Student: What stands out at this site on the target, a bacterial GYD family protein?

Tutor: A methionine on one of its helices, with alanines and leucines nearby and charged residues around the edge. Nothing here is measured: the structures and all effects on binding are predictions.

Student: The target's sequence is: MATFISLVSFTDQGIRNVKDSPDRFVAFKAMAEQLGISVKAAYWTTGSYDMVLIVEGAEDVGTALLLKVASLGNIRTQTLRGFSEQEFRGFIAAMR

The starting design, a 77-residue minibinder, is: SDSALERFKRRFRRLLRRYPRVARRSEKVVNKLFSLVEKLVDRGESEDEIEDIAEDILELFEFVLEVLAERAEEEED

Structure prediction before any mutation:
Amino acid sequence: MATFISLVSFTDQGIRNVKDSPDRFVAFKAMAEQLGISVKAAYWTTGSYDMVLIVEGAEDVGTALLLKVASLGNIRTQTLRGFSEQEFRGFIAAMR
Amino acid sequence: SDSALERFKRRFRRLLRRYPRVARRSEKVVNKLFSLVEKLVDRGESEDEIEDIAEDILELFEFVLEVLAERAEEEED
Repeated sequence: MATFISLVSFTDQGIRNVKDSPDRFVAFKAMAEQLGISVKAAYWTTGSYDMVLIVEGAEDVGTALLLKVASLGNIRTQTLRGFSEQEFRGFIAAMR
Repeated sequence: SDSALERFKRRFRRLLRRYPRVARRSEKVVNKLFSLVEKLVDRGESEDEIEDIAEDILELFEFVLEVLAERAEEEED
């Protein structure tokens, strides 16, 4: 299980249809759960990005789902692998 | 002529018939997806808009069913 933080940008298609974004998210969340991907947090944002998602799941299926969602043409993402404080302390210990 | 909702339901059921074992285990999500599209109709969304969302739901759910079907085959090995 891994944590990912996705910074979402609407494409031109996505922003023209922005009123549909909450319903698309509800469908996405329900379908992601079938694949063992849990949406821990989701926010629509102002500034440089349009949404932020925090998800937890297996990296391989999570990456494939992200590619499939992006292929529908409404979003593009920049995704970060997240580590908890405890996980990061473990990396510090290991680097010695 | 068919409404977008009627076309969605027909195509969705056709998709489920291609993956009968997995579809049975997905009843909750199927009901939720039908309810979501029905709510779009109830809110008075245009037929074109309902069709666009429905197409995306069908395409994404087909992907989900394919992954689940692959997992079921691996469990039998």

How do they meet?

Tutor: The binder's second and third helices cover that methionine, target Met31, and its neighbours Ala27 and Leu35. The loop between those helices faces target Lys19 and Asp20. Each variant is compared with the template, the best design so far.

Student: Does the variant with E49Y, D52Q and V64L improve binding?

Tutor: No, it is a predicted regression, so the template stays. Binder Tyr49 gives up the glutamate's salt bridge to target Lys19 for a hydrogen bond to Asp23. Binder Gln52 bonds to target Asp20, and the longer Leu64 adds target Gln34 to its packing. These additions may not repay the lost charge pair.

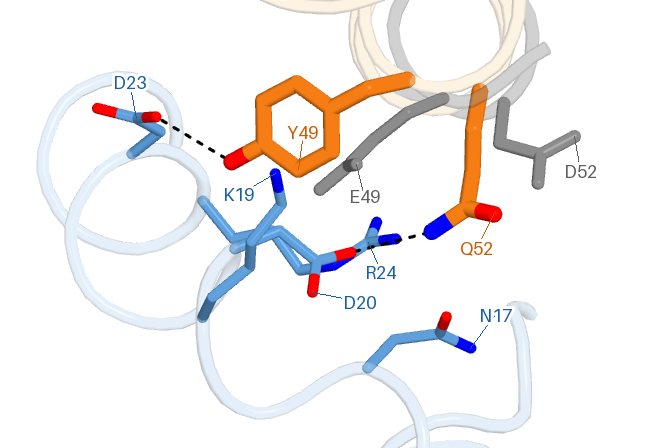
E49Y and D52Q near target Lys19, Asp20 and Asp23, with old side chains gray, new ones orange and target residues blue. Throughout, dashed lines are the polar contacts of just the one model drawn; some don't hold up in repeat predictions, and the text doesn't count them.

Student: Rate K32E, D56Q and L60P as a modification.

Tutor: Most likely harmful to binding. Binder Glu32 hardly reaches target Ala30, where the lysine rested, and Gln56 loses the aspartate's salt bridge to target Arg24. Binder Pro60 still meets target Met31, but proline tends to distort a helix, perhaps explaining why neighbouring Glu59 lets go of target Lys68.

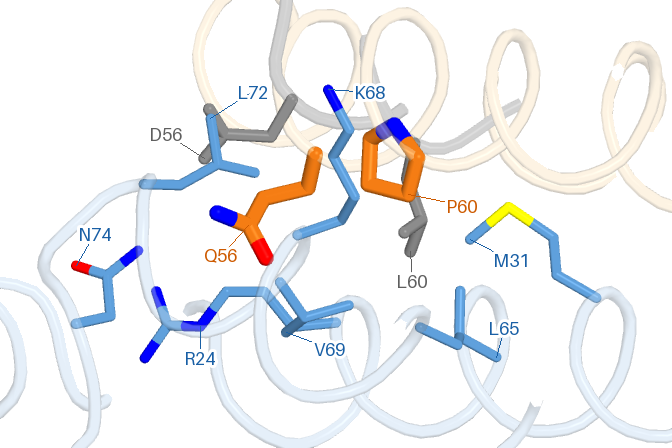
L60P and D56Q beside target Arg24, Met31, Lys68 and Leu72.

Student: What verdict would you give E45W, E49Q and F63M?

Tutor: Neutral; predicted binding is flat, and the template stands. Removing both binder glutamates ends their repulsion with target Asp20 but also their salt bridges to Lys19, and the effects may cancel. Binder Met63 covers target Ala64, Leu65 and Lys68 as the phenylalanine does.

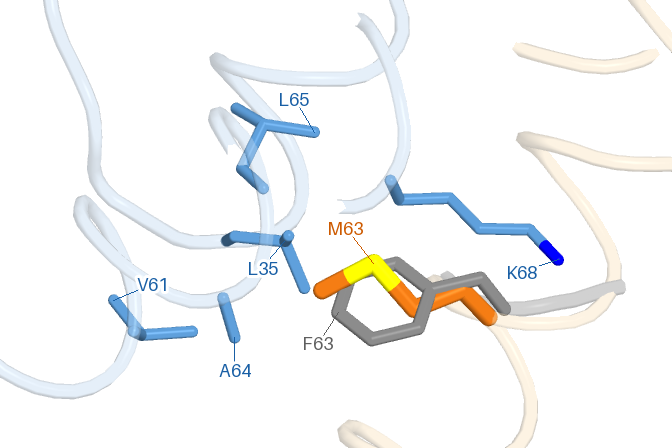
F63M against target Ala64, Leu65 and Lys68.

Student: Would R25A, V29I and I53T make a stronger or weaker candidate?

Tutor: Much weaker, the prediction suggests. Binder Ala25 loses only a glancing touch, and Ile29 keeps the valine's partners, target Ala30, Met31 and Gln34. Binder Thr53 swaps packing on target Asp20 for hydrogen bonds to it and Arg24, while Glu45 loses its bridge to target Lys19. The contacts don't readily explain so large a drop.

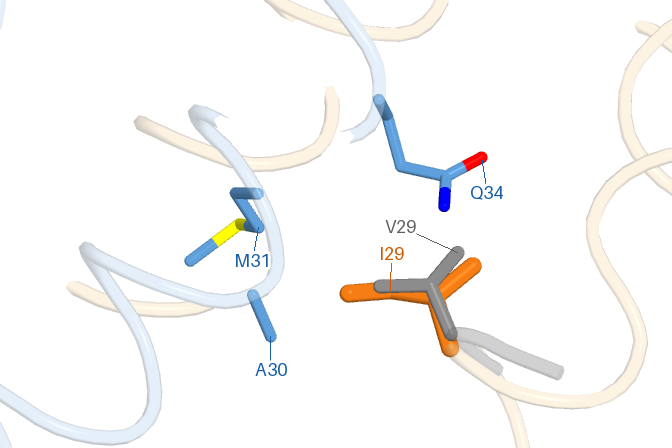
V29I beside target Ala30, Met31 and Gln34.

Student: Tell me what L33Y, R43S and E45Q do to affinity.

Tutor: They lower predicted affinity sharply. Binder Tyr33 leaves the leucine's place on target Ala27 and reaches toward Ala30 and Gln34, so the ring may fit poorly. Binder Ser43 abandons the arginine's salt bridge to target Asp23, and Gln45 trades its bridge to target Lys19 for a hydrogen bond to Asp20.

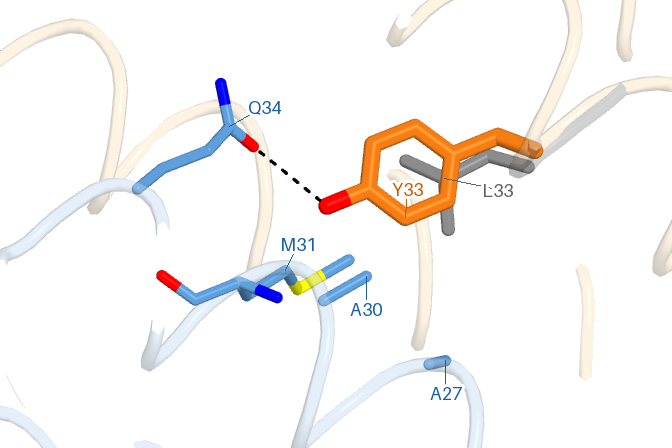
L33Y among target Ala27, Ala30, Met31 and Gln34.

Student: Would you expect R43K, D56N and E59L to help the binder engage?

Tutor: No, they should hinder it. Binder Lys43 preserves the bridge to target Asp23. But Asn56 and Leu59, though still on target Leu72, lose the salt bridges to Arg24 and Lys68. A new hydrogen bond from binder Asn56 to target Asn74 apparently cannot compensate.

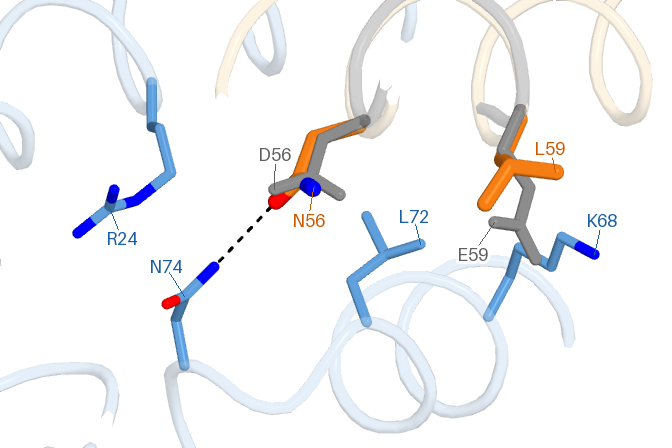
D56N and E59L near target Arg24, Lys68, Leu72 and Asn74.

Student: Is the variant with K32I, L33F and V64Y an improvement?

Tutor: No, a large computed regression. Binder Ile32 stays on target Ala30, but Phe33 loses target Met31, and Tyr64 spreads onto target Gln34. Binder Ile57 also comes off target Ala27. Two added rings may hold the helices away from the surface.

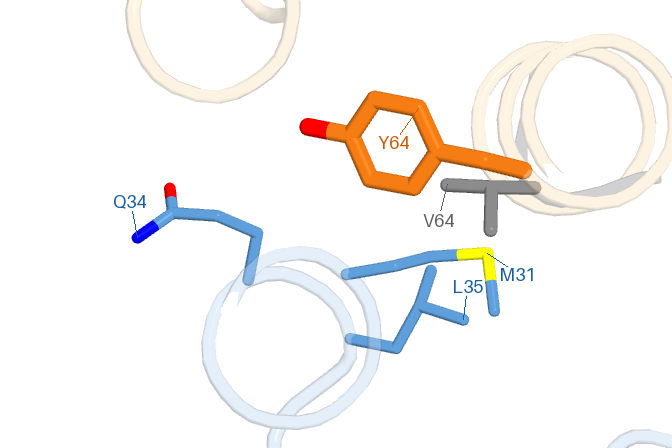
V64Y against target Met31, Gln34 and Leu35.

Student: How do you rate E45K, E49S and V67I?

Tutor: Most likely beneficial for binding, and this becomes the template. Where a glutamate sat uncomfortably near target Asp20, binder Lys45 forms salt bridges to Asp20 and Asp23 and bonds to the Lys19 backbone. Binder Ser49 replaces the other acid and hydrogen-bonds to target Lys19 and Asp20, while Ile67 stays on target Leu35. Better charge matching is a plausible cause, though no substitution is isolated.

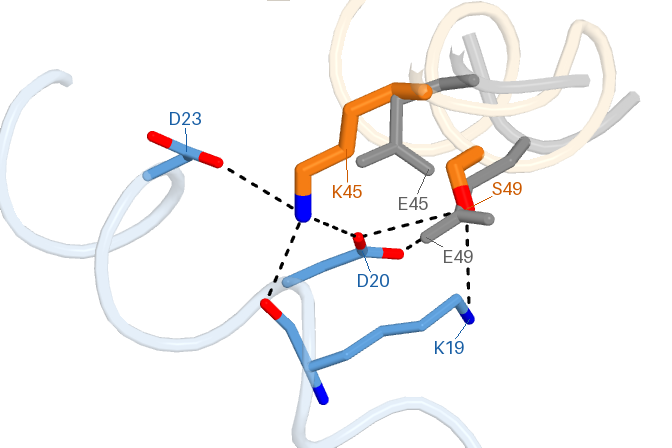
E49S and E45K facing target Lys19, Asp20 and Asp23.

Student: Your verdict on L36M, I57A and R71K?

Tutor: Very unfavourable; predicted binding falls steeply, so they are dropped. Binder Met36 shifts from target Ala27 toward Asp23, and Ala57 is too short to keep the isoleucine's hold on that same alanine. Position 71 of the binder remains marginal. Uncovering target Ala27 probably leaves a gap.

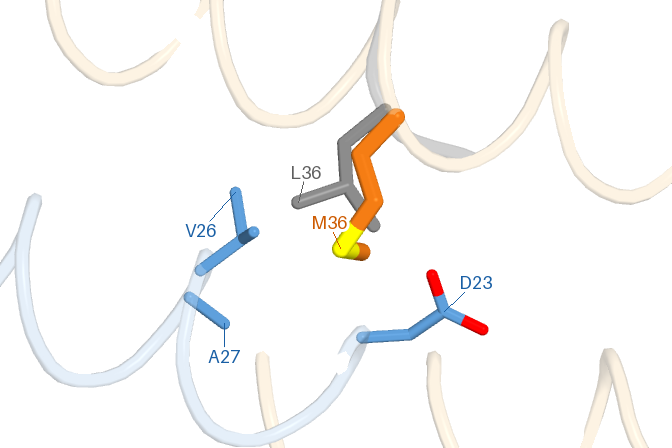
L36M beside target Asp23, Val26 and Ala27.

Student: Stronger or weaker with V29H, L36V and D52Y?

Tutor: Far weaker, as modelled. Binder His29 loses target Ala30, and the shorter Val36 loses target Ala27. Binder Tyr52, replacing an aspartate that scarcely touches the target, reaches its Gln13, Asn17 and Asn74. Those outlying contacts seem a poor exchange for central packing.

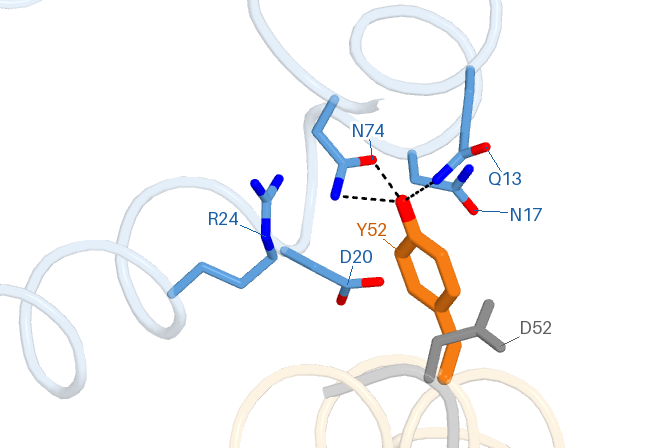
D52Y near target Gln13, Asn17 and Asn74.

Student: What do K32L, L40M and E59Q do to affinity?

Tutor: They leave predicted affinity about unchanged, and are not kept. Binder Leu32 and Met40 retain their predecessors' contacts with target Ala30 and Asp23. Binder Gln59 keeps target Leu72 but loses the Lys68 salt bridge, a loss perhaps offset as binder Asp52 pairs with target Arg24.

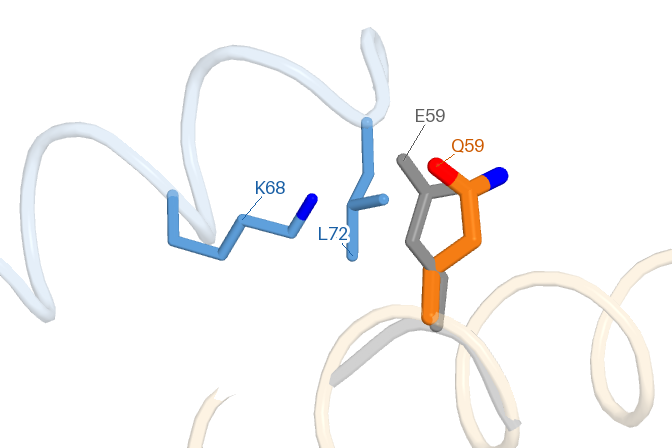
E59Q beside target Lys68 and Leu72.

Student: Should L40I, R43E and L68F help engagement?

Tutor: No, they should hinder it badly. Binder Ile40 still touches target Asp23, but Glu43 turns a salt bridge with that aspartate into a meeting of like charges. Binder Phe68 keeps target Gln34 and loses Leu35. Both the repulsion and the poorer packing could contribute.

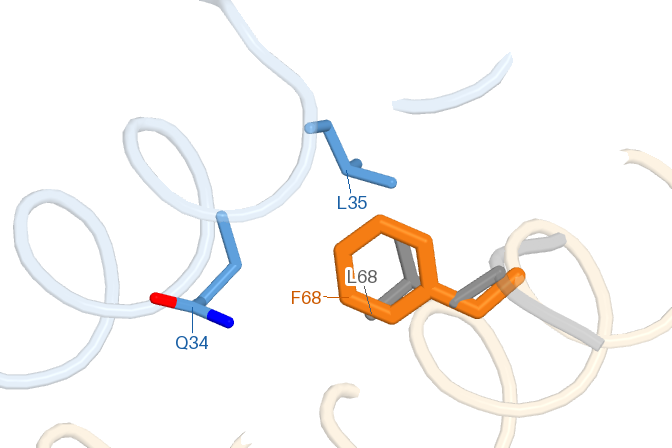
L68F near target Gln34 and Leu35.

Student: Do L33A, E59Y and L60Q improve binding?

Tutor: No; predicted binding is neither better nor worse, so the template holds. Binder Ala33 gives up most of the leucine's contact with target Ala27 and Met31. Binder Tyr59 exchanges its salt bridge for a hydrogen bond to target Ser71, still lying on Lys68 and Leu72, and Gln60 keeps target Met31. Shrinking binder position 33 seems easier to accommodate than adding a ring.

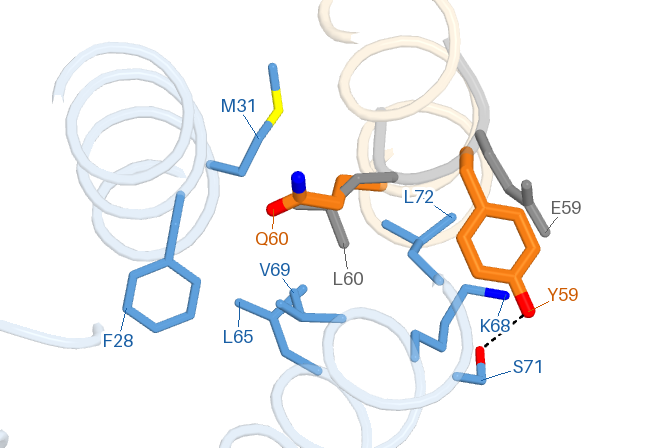
L60Q and E59Y among target Met31, Lys68, Ser71 and Leu72.

Student: Rate L40G, S49R and I57E.

Tutor: Very harmful to binding, most likely. Binder Gly40 has no side chain to rest on target Asp23. Binder Arg49 loses the serine's hydrogen bonds and bonds to target Asn17, close to positively charged Arg24. Binder Glu57 pairs with that arginine but deserts target Ala27, as does binder Leu33, which suggests a disturbed core.

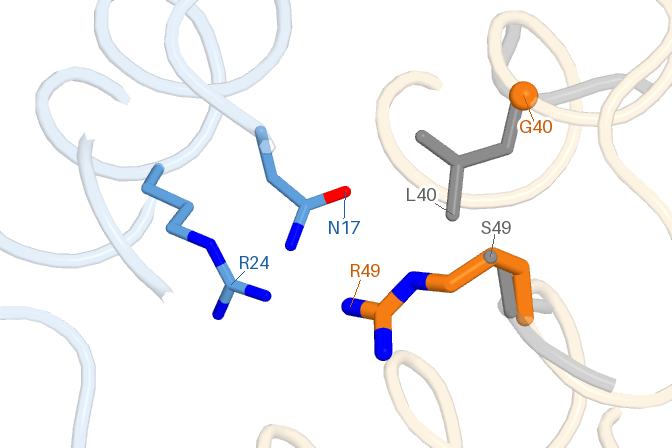
S49R and L40G with target Asn17 and Arg24, the old binder laid onto the new pose.

Student: What is the verdict on K32V, S49Y and D52Q?

Tutor: Strongly unfavourable; computed binding goes well down. Binder Val32 adds target Val26 to Ala30, Tyr49 keeps only the bond to target Asp20, and Gln52 just grazes target Gln13. Binder Leu36 slips off target Val26 and Ala27, so the bulky tyrosine may be shifting the fit.

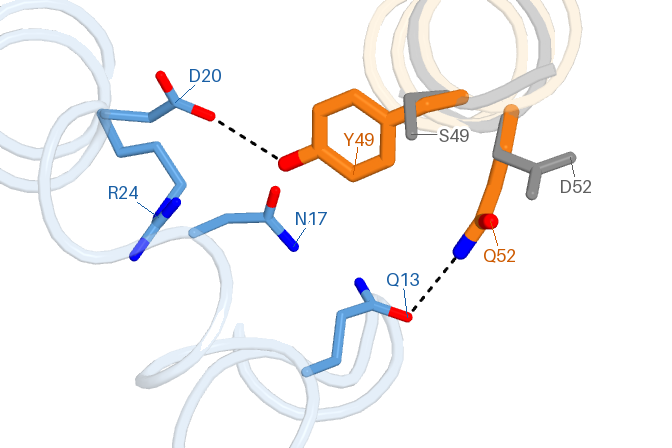
S49Y and D52Q near target Gln13 and Asp20, the old binder laid onto the new pose.

Student: Would L36V, L60T and R71Q give a stronger candidate?

Tutor: It seems equivalent in the predictions, and is not adopted. Binder Val36 again loses target Ala27, Thr60 keeps target Met31 but not Lys68 or Val69, and Gln71 remains peripheral. Why these losses cost so little is unclear, but L36V evidently need not cause a steep drop.

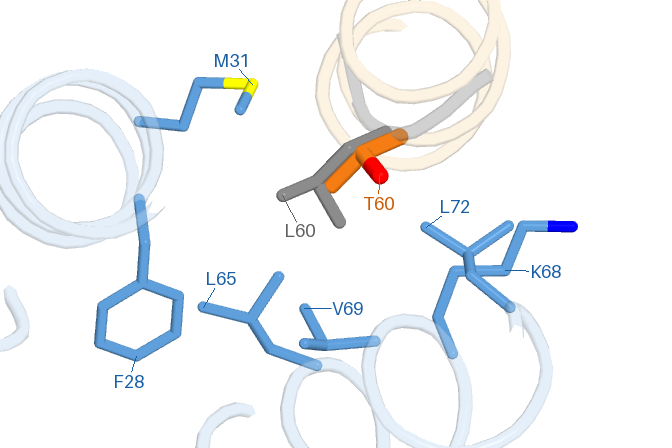
L60T near target Met31, Lys68 and Val69.

Student: Tell me the effect of D56E, I57M and I67V on affinity.

Tutor: Predicted affinity is much lower. Binder Glu56 keeps the aspartate's contacts with target Arg24, Leu72 and Asn74, and Val67 stays on target Leu35. However, binder Met57 only brushes target Ala27, and the hydrogen bonds from Lys45 to target Lys19 and from Ser49 to target Asp20 disappear. The branched isoleucine may seat the helix better.

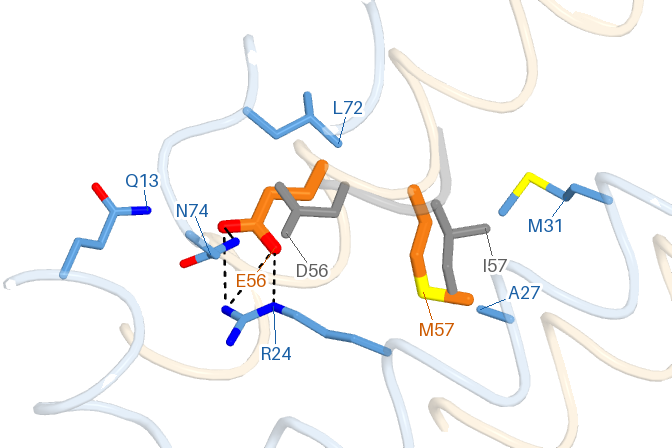
D56E and I57M near target Arg24, Ala27, Leu72 and Asn74.

Student: Would you expect A4V, L40M and L60T to help?

Tutor: Yes, they should help binding, and the variant becomes the template. Binder Val4, on the first helix, makes no lasting target contact, Met40 stays on target Asp23, and Thr60 narrows its contacts to target Met31. Meanwhile, binder Lys32 gains a salt bridge to target Glu33, and Arg25 a backbone hydrogen bond with target Gln34. L40M and L60T each appear in an earlier neutral variant, so no single substitution can claim the gain.

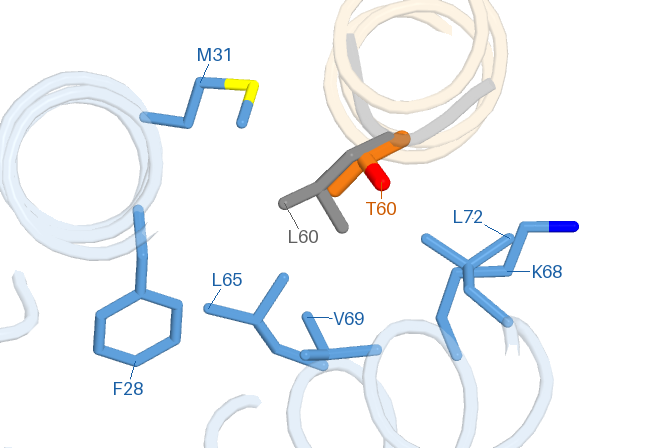
L60T beside target Met31, Leu65, Lys68 and Val69.

Student: Which design is best overall?

Tutor: That one, predicted to bind better than the start. It carries A4V, L40M, E45K, E49S, L60T and V67I: SDSVLERFKRRFRRLLRRYPRVARRSEKVVNKLFSLVEKMVDRGKSEDSIEDIAEDILETFEFVLEILAERAEEEED

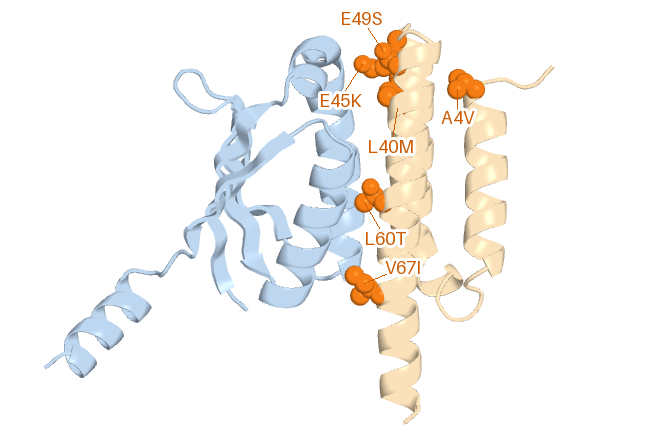
The final complex, with the target pale blue, the binder pale orange and side chains that differ from the start as orange spheres.

Student: So what does this target want from a binder?

Tutor: The predictions favor a close-fitting, largely aliphatic centre. Binder Leu33, Leu36 and Ile57 cover target Ala27; Leu33, Thr60 and Phe61 meet target Met31; and Val64, Ile67 and Leu68 cover target Leu35. Every variant replacing Ile57 fares far worse, though always with other substitutions. Binder position 60 accepts a smaller or polar residue.

At the edges, they favor complementary charge: binder Arg43 and Lys45 facing target Asp20 and Asp23, a small hydrogen-bonding serine at 49, and Asp56 opposite target Arg24. The bridge from binder Glu59 to target Lys68 looks more dispensable.

They argue against rings at binder positions 33, 64 and 68, bulk at 49, an acid at 43, proline at 60, and giving up central packing for outlying hydrogen bonds.